Engineer: The target is small ribosomal subunit protein bS6 from a Lentisphaerota bacterium: MNGVEPMMKKYDALYIFVNAPKDEGLDNLIEKVGAEITRLGGELVGSETLGKRNFARPMRKRDSGVYIRIRFAIEPDKIAALRARYAIMEEVFRVQILSVDERREQLVIDQAARRKAKAEAAAADAEEAAADADDDDSDDDR

The starting design is a 71-residue minibinder: SVIEEVIAEALKQFEEDGLDGDISEIEVESYLLDEDEDSYLYLYIVYVYAYDEDGDEFVQPYYFFVEFPAQ

In silico complex, binder last:
């Protein structure tokens, strides 16, 4: 029985795809590269597209690529295996996996929480304002 | 320099994003991603730290892939 607790660390992965399909097919590609992370016991945090970018020069007869960022957590021991899996995937032209800075990650968490709280407060205020207006108009007295 | 160029572009995008923050720090990281006979490819990450209108700190990253010819 191996009771070693996994030490999970957070990472950012930046991918360059050179044969990426548009829109719906891009989501499938993101799912495919994300599956390699979960197959190794990692947890996906989120993803975002950074868009299509031209290279300053063609690389291996290619002028551009689609850039994707995936945030995830995984045991550091699995990073080498993850890189090896991406190296054989033709869709993944390049990938850079970066450790997440603790201070920076805390800021990201805090700013996301503030945005969520502001959105919820704005929705609550709008609902309350509508309810108050209805009450006043329903009274028929003089 | 390339560093000055990516900082300038990041600040332009920061303004275009409408983030209206008081910038407090700019941090640049660079990584060589690939080098072959024709070129080398760098990733530059510019982290813009700022305070929002409520005085809370936030960070906005900007990513720049820059390829240099080998010759």
């Amino acid at each position: 029985m191996n009771g070693v607790e996994p030490m999970m660390k957070k990472y950012d992965a930046l991918y360059i795809f050179v044969n990426a399909p548009k829109d719906e097919g891009l989501d499938n590609l993101i799912e495919k590269v994300g599956a390699e992370i979960t197959r190794l016991g990692g947890e996906l945090v989120g993803s975002e597209t950074l868009g299509k970018r031209n290279f300053a020069r063609p690389m291996r007869k290619r002028d551009s690529g689609v850039y994707i960022r995936i945030r995830f957590a995984i045991e550091p021991d699995k990073i080498a295996a993850l890189r090896a899996r991406y190296a054989i995937m033709e869709e993944v032209f390049r990938v850079q996996i970066l450790s997440v800075d603790e201070r920076r990650e805390q800021l990201v968490i805090d700013q996301a929480a503030r945005r969520k709280a502001k959105a919820e407060a704005a929705a609550a205020d709008a609902e309350e304002a509508a309810a108050d207006a209805d009450d006043d108009d329903s009274d028929d007295d003089r | 320099s390339v560093i000055e160029e990516v900082i300038a572009e990041a600040l332009k995008q920061f303004e275009e994003d409408g983030l209206d923050g008081d910038i407090s720090e700019i941090e640049v990281e660079s990584y060589l991603l690939d080098e072959d006979e024709d070129s080398y490819l760098y990733l530059y990450i510019v982290y813009v730290y700022a305070y929002d209108e409520d005085g809370d700190e936030f960070v906005q990253p900007y990513y720049f892939f820059v390829e240099f010819p080998a010759q």

What does the site look like?

Analyst: The target offers a sheet bearing Leu14, Ile16, Tyr67 and Leu98, a basic loop from Arg57 to Arg62, and a helix carrying Arg103, Arg104, Leu107, Gln111, Arg114 and Arg115. The binder meets them with its strands. All structures and outcomes here are computed, not measured.

Engineer: What does E29Y/Y49W/V59Q/Y63Q do to the starting design?

Analyst: Predicted affinity is much lower. In the start, binder Glu29 pairs with target Arg104, Tyr49 and Val59 pack against the target's helix, and Tyr63 covers target Leu14 and Leu50. The variant has no reliable pose, so the cause is unclear. The start remains the incumbent, the best design so far.

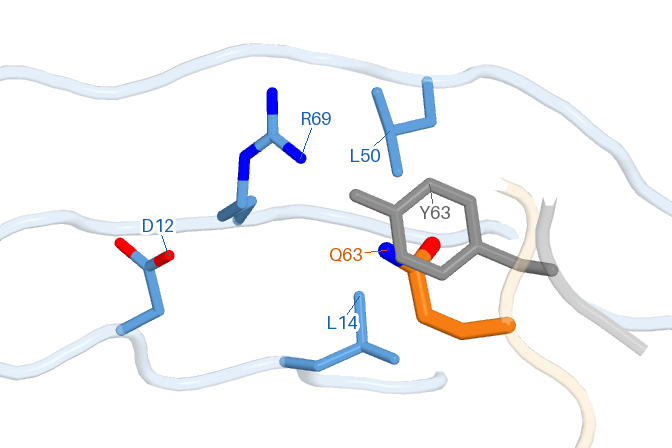
Y63Q near target Leu14 and Leu50, with the old side chain gray, the new one orange and target residues blue. Here and below, any dashes link polar atoms that lie close in one sampled model; some don't hold up in repeat predictions, and the text doesn't count them.

Engineer: And E25W/Y47Q/P69D/A70Q?

Analyst: Predicted affinity is essentially unchanged, so the incumbent stays. Binder Trp25 gives up the salt bridge to target Arg103, while Gln47 rests against target Arg104 as the tyrosine does. Binder positions 69 and 70 make no lasting contact either way. That bridge may be dispensable.

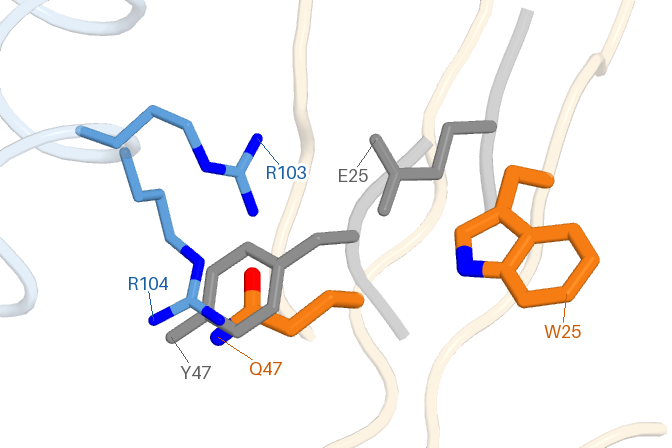
Y47Q and E25W with target Arg103 and Arg104.

Engineer: What about D56W alone, in the third strand?

Analyst: It is expected to enhance affinity, and becomes the incumbent. Binder Asp56 both packs against and forms a salt bridge with target Arg114; tryptophan keeps only the packing. A broad aromatic ring plausibly suits arginine's flat, charged end. Contacts also shift elsewhere, with binder Gln13 reaching target Arg53.

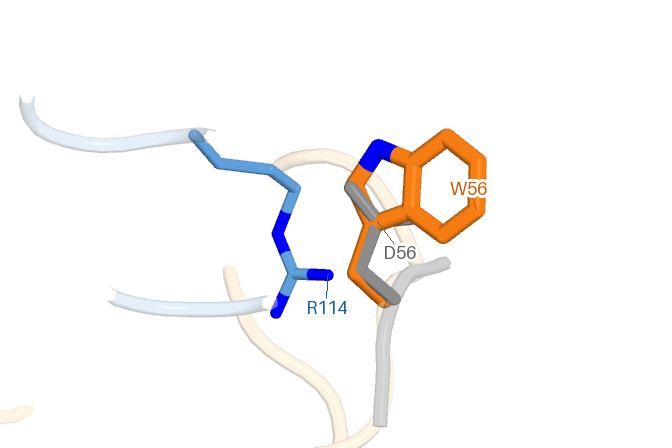
D56W beside target Arg114.

Engineer: How does V2W/Y31Q/L33T/D34W compare with that?

Analyst: It is expected to hurt badly, and is dropped. In the binder's first strand, Gln31 hydrogen-bonds to target Gln96 but abandons Leu98. Binder Thr33 loses a backbone hydrogen bond to target Arg94, and Trp34 loses the salt bridge to it. Binder Trp2 makes no lasting contact. The strand's losses probably matter, but cannot be separated.

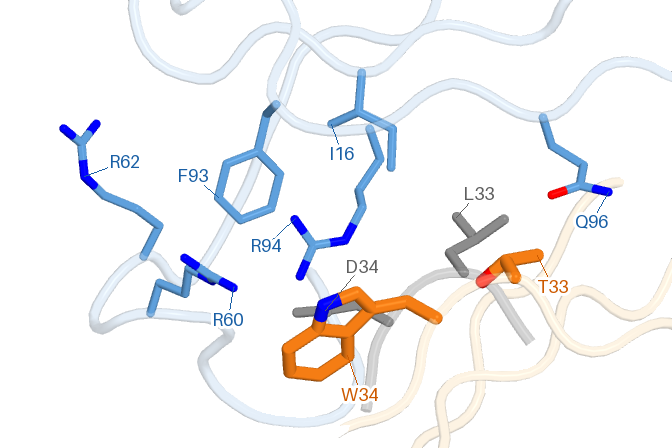
D34W and L33T near target Phe93, Arg94 and Gln96.

Engineer: What happens with V2I/F58Y?

Analyst: Predicted affinity is lower, so neither is kept. Binder position 2 loses its faint touch on target Arg57, and Tyr58 lies against target Gln111 just as phenylalanine does. More distant contacts with target Arg53 and Lys61 disappear, which the local chemistry doesn't explain.

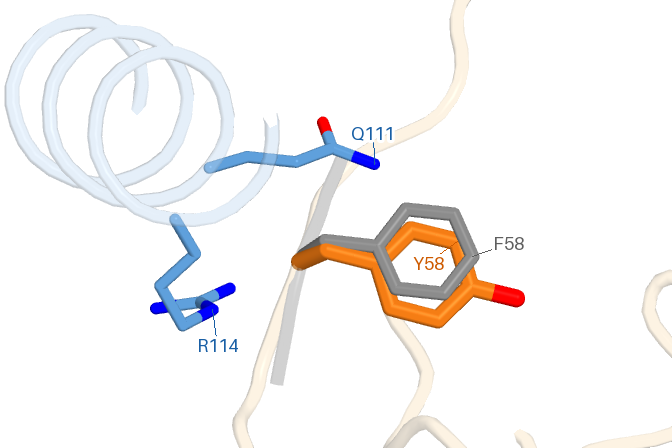
F58Y with target Gln111 and Arg114.

Engineer: And S39A/F64I?

Analyst: The pair is expected to reduce affinity, and the incumbent holds. Binder Phe64 packs against target Asn54, whereas isoleucine finds no stable contact, and Ala39 loses serine's light touch on target Lys61. The pose shifts, and binder Glu5 parts from target Arg57. The ring may help seat the binder.

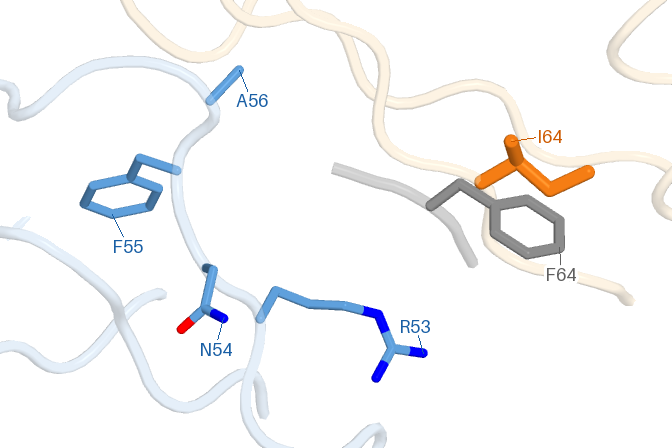
F64I near target Asn54, Phe55 and Ala56.

Engineer: Next is Q13L/V28I/F58Y/Q60E.

Analyst: Predicted affinity is higher, and this becomes the incumbent. Binder Glu60 forms a salt bridge with target Arg115, where glutamine has no steady partner. Binder Leu13 gives up glutamine's hydrogen bonds to target Arg53, Ile28 stays off the interface, and Tyr58 still meets target Gln111. The new charge pair is a plausible cause, but is not isolated.

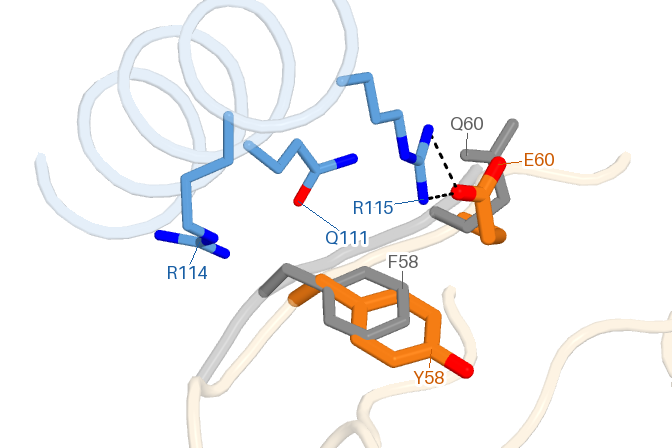
F58Y and Q60E with target Gln111, Arg114 and Arg115.

Engineer: What does F68Y do on top of that?

Analyst: It makes no real difference to predicted affinity, and is left out. Binder Phe68 only grazes target Arg57, and tyrosine has no lasting contact, so the extra hydroxyl seems to have little to offer.

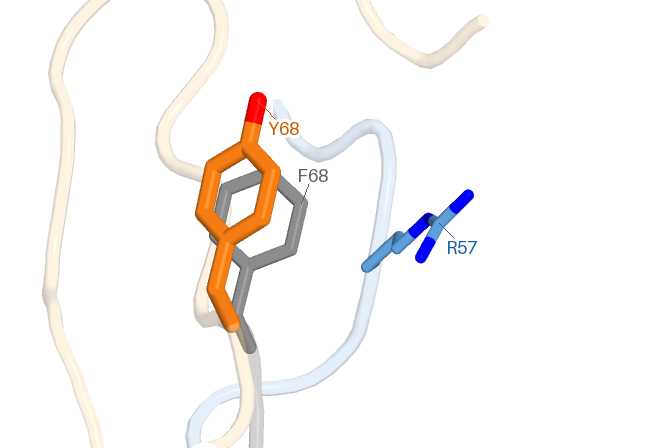
F68Y near target Arg57.

Engineer: How about S39G/W56D/E57I/E60F?

Analyst: Predicted affinity is far lower, and the incumbent stays. Binder Asp56 regains its bridge to target Arg114, but Ile57 loses the bridge to Arg103 and the packing on Leu107. Binder Phe60 cannot pair with target Arg115, and Gly39 leaves the target's basic loop. Removing these glutamates likely costs, as may undoing the favorable tryptophan.

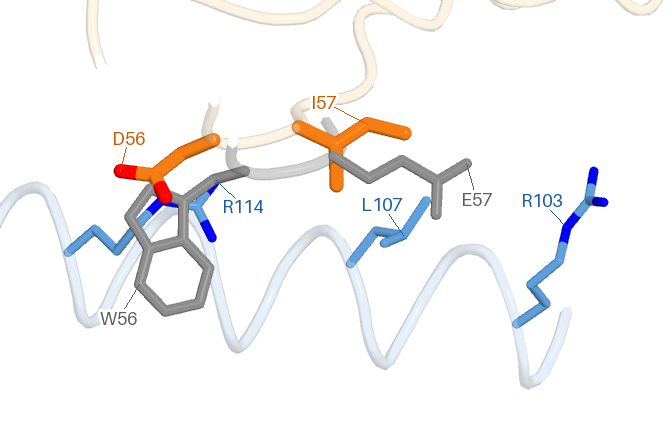
E57I and W56D with target Arg103, Leu107 and Arg114.

Engineer: And E27W/V59Q?

Analyst: This design is expected to reduce affinity sharply, and is set aside. Binder Glu27 pairs with target Arg104, while tryptophan finds no partner. Binder Gln59 keeps the backbone hydrogen bond to target Gln111, but packs on Leu107 and Val108 instead of Arg104 and Leu107. Both changes withdraw from that arginine, which may explain the drop.

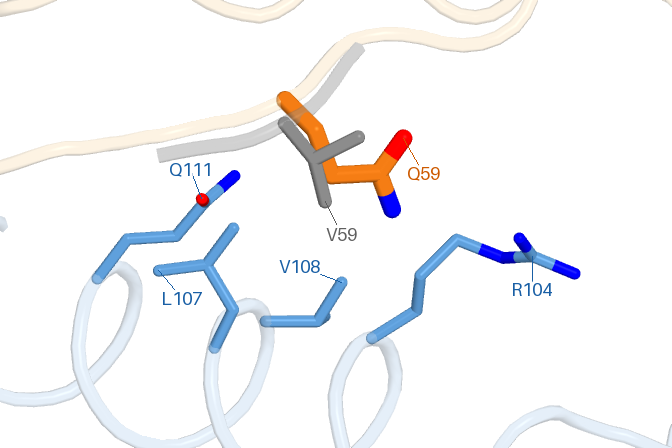
V59Q among target Arg104, Leu107, Val108 and Gln111.

Engineer: What about L13Q/E60F?

Analyst: Predicted affinity is much lower, so the incumbent stands. Binder Gln13 packs against target Arg53 and hydrogen-bonds to the backbone of Asn54, more than leucine does. Binder Phe60, however, swaps the bridge to target Arg115 for a faint touch on Gln111. Both designs with Phe60 fare poorly, suggesting the acid matters, though each carries other changes.

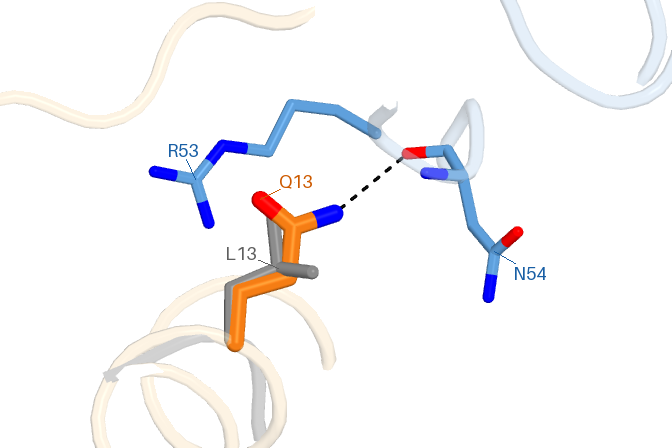
L13Q near target Arg53 and Asn54, with the old binder laid onto the new pose.

Engineer: Then W56L/Y58L/Y63Q/F68W?

Analyst: It is expected to hurt severely, and is discarded. The changes remove binder rings that rest on target Arg114, Gln111 and Leu14, along with Tyr63's hydrogen bond to target Arg69. No dependable pose emerges, so new contacts are unknown. Both designs lacking a pose share Y63Q, which makes it a suspect.

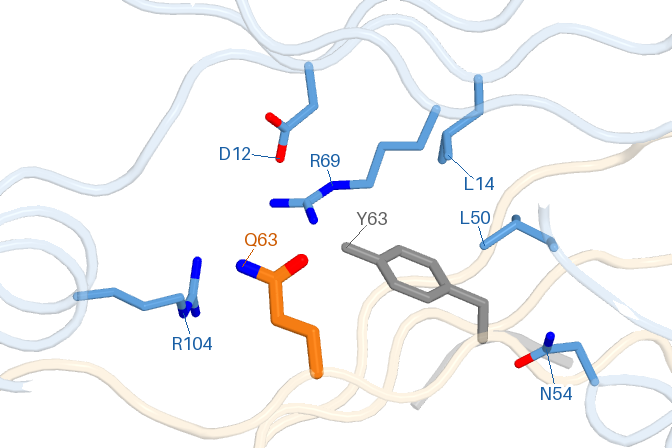
Y63Q near target Leu14 and Arg69, with the variant laid onto the earlier design's pose.

Engineer: What does V2I/F14L give, in the binder's helix?

Analyst: The pair is expected to help, and becomes the incumbent. Binder position 2 only brushes target Arg57 before and after, and position 14 never makes steady contact. Elsewhere, binder Leu33 reaches target Ile16 and Ser39 gains a backbone hydrogen bond to target Arg62. The effect may be indirect, through the helix's packing within the binder.

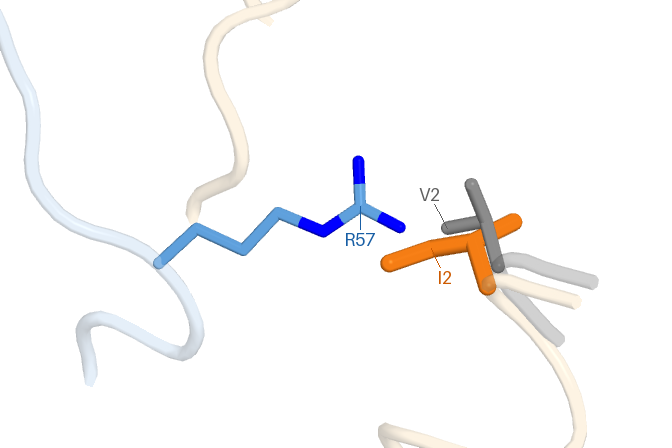
V2I near target Arg57.

Engineer: And Y31F/E67R?

Analyst: Predicted affinity is lower, and neither is carried forward. Binder Phe31 preserves the packing on target Gln96 and Leu98. Binder Glu67 lies against target Met59 and Lys61, hydrogen-bonds to the Arg60 backbone and pairs with Arg62; arginine trades all that for a bridge to target Asp63. Positive charge probably suits this basic loop poorly.

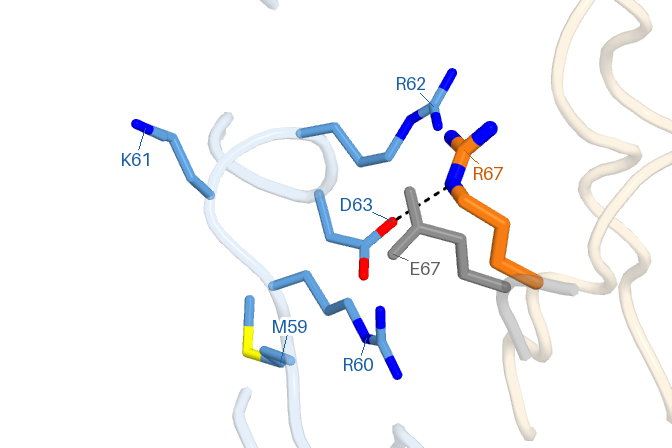
E67R beside the target loop from Met59 to Asp63.

Engineer: How does D17E/F64L/F65H/E67R fare?

Analyst: It is expected to reduce affinity greatly, leaving the incumbent in place. Binder Glu17 keeps the bridge to target Arg53, but Leu64 lets go of Asn54. Binder His65 gains a hydrogen bond to target Tyr67, yet loses Leu50 and the backbone pairing with Asn54. Binder Arg67 again turns to target Asp63. Loosening around Asn54 may compound the charge reversal.

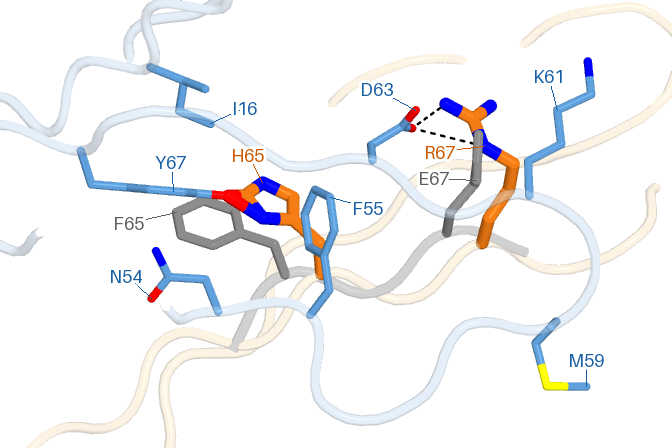
F65H and E67R with target Asn54, Phe55, Lys61, Asp63 and Tyr67.

Engineer: What about Y31H/Y63T?

Analyst: Predicted affinity is lower, and the design is dropped. Binder His31 keeps target Leu98 but loses Gln96. Binder Tyr63 packs on target Leu14 and Arg69 and hydrogen-bonds to Arg69 and Asn54, whereas threonine just skims Leu50. It is probably too short to span that patch.

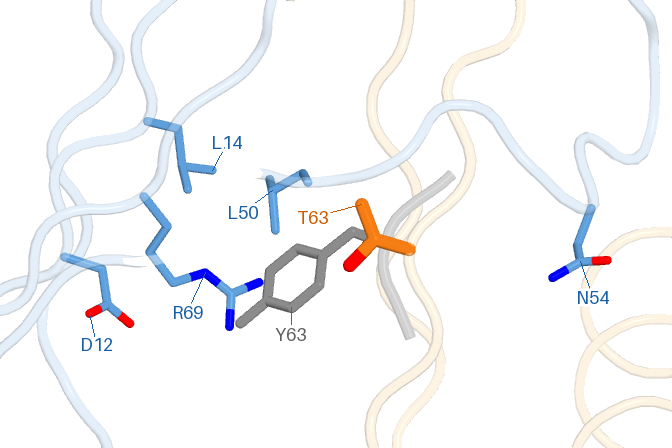
Y63T near target Leu14, Leu50, Asn54 and Arg69.

Engineer: Which design is best overall?

Analyst: The one carrying V2I/Q13L/F14L/V28I/D56W/F58Y/Q60E. Its predicted affinity is far higher than the start's, and its interface is confidently modelled. The sequence is: SIIEEVIAEALKLLEEDGLDGDISEIEIESYLLDEDEDSYLYLYIVYVYAYDEDGWEYVEPYYFFVEFPAQ

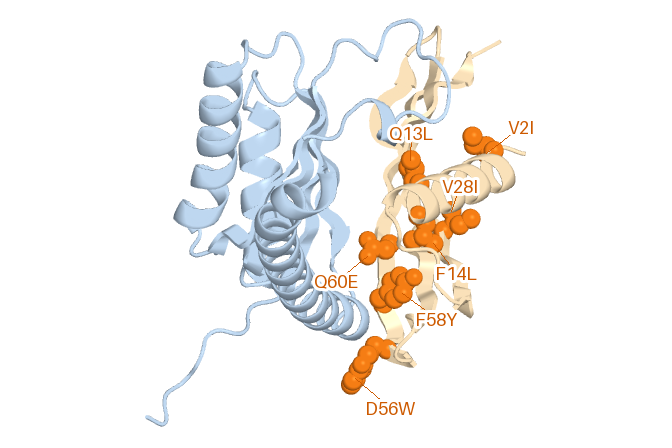
The final complex, with the target pale blue, the binder pale orange and side chains that differ from the start as orange spheres.

Engineer: So what does this target want from a binder?

Analyst: The predictions favor acids facing its basic residues: binder Glu27 at Arg104, Asp34 at Arg94, Glu57 at Arg103, Glu60 at Arg115 and Glu67 at Arg62. At target Arg114, they prefer tryptophan to aspartate at binder position 56, the only gain traced to a single change.

They also favor aromatic rings at binder positions 31, 63, 64 and 65, against the target's sheet and the stretch around Asn54, with a compact hydrophobic Val59 against its helix. They disfavor bulky aromatics in place of those acids, arginine at 67, glutamine at 59, and smaller side chains at 63 to 65. Most of this rests on grouped changes, so each position's share is an inference.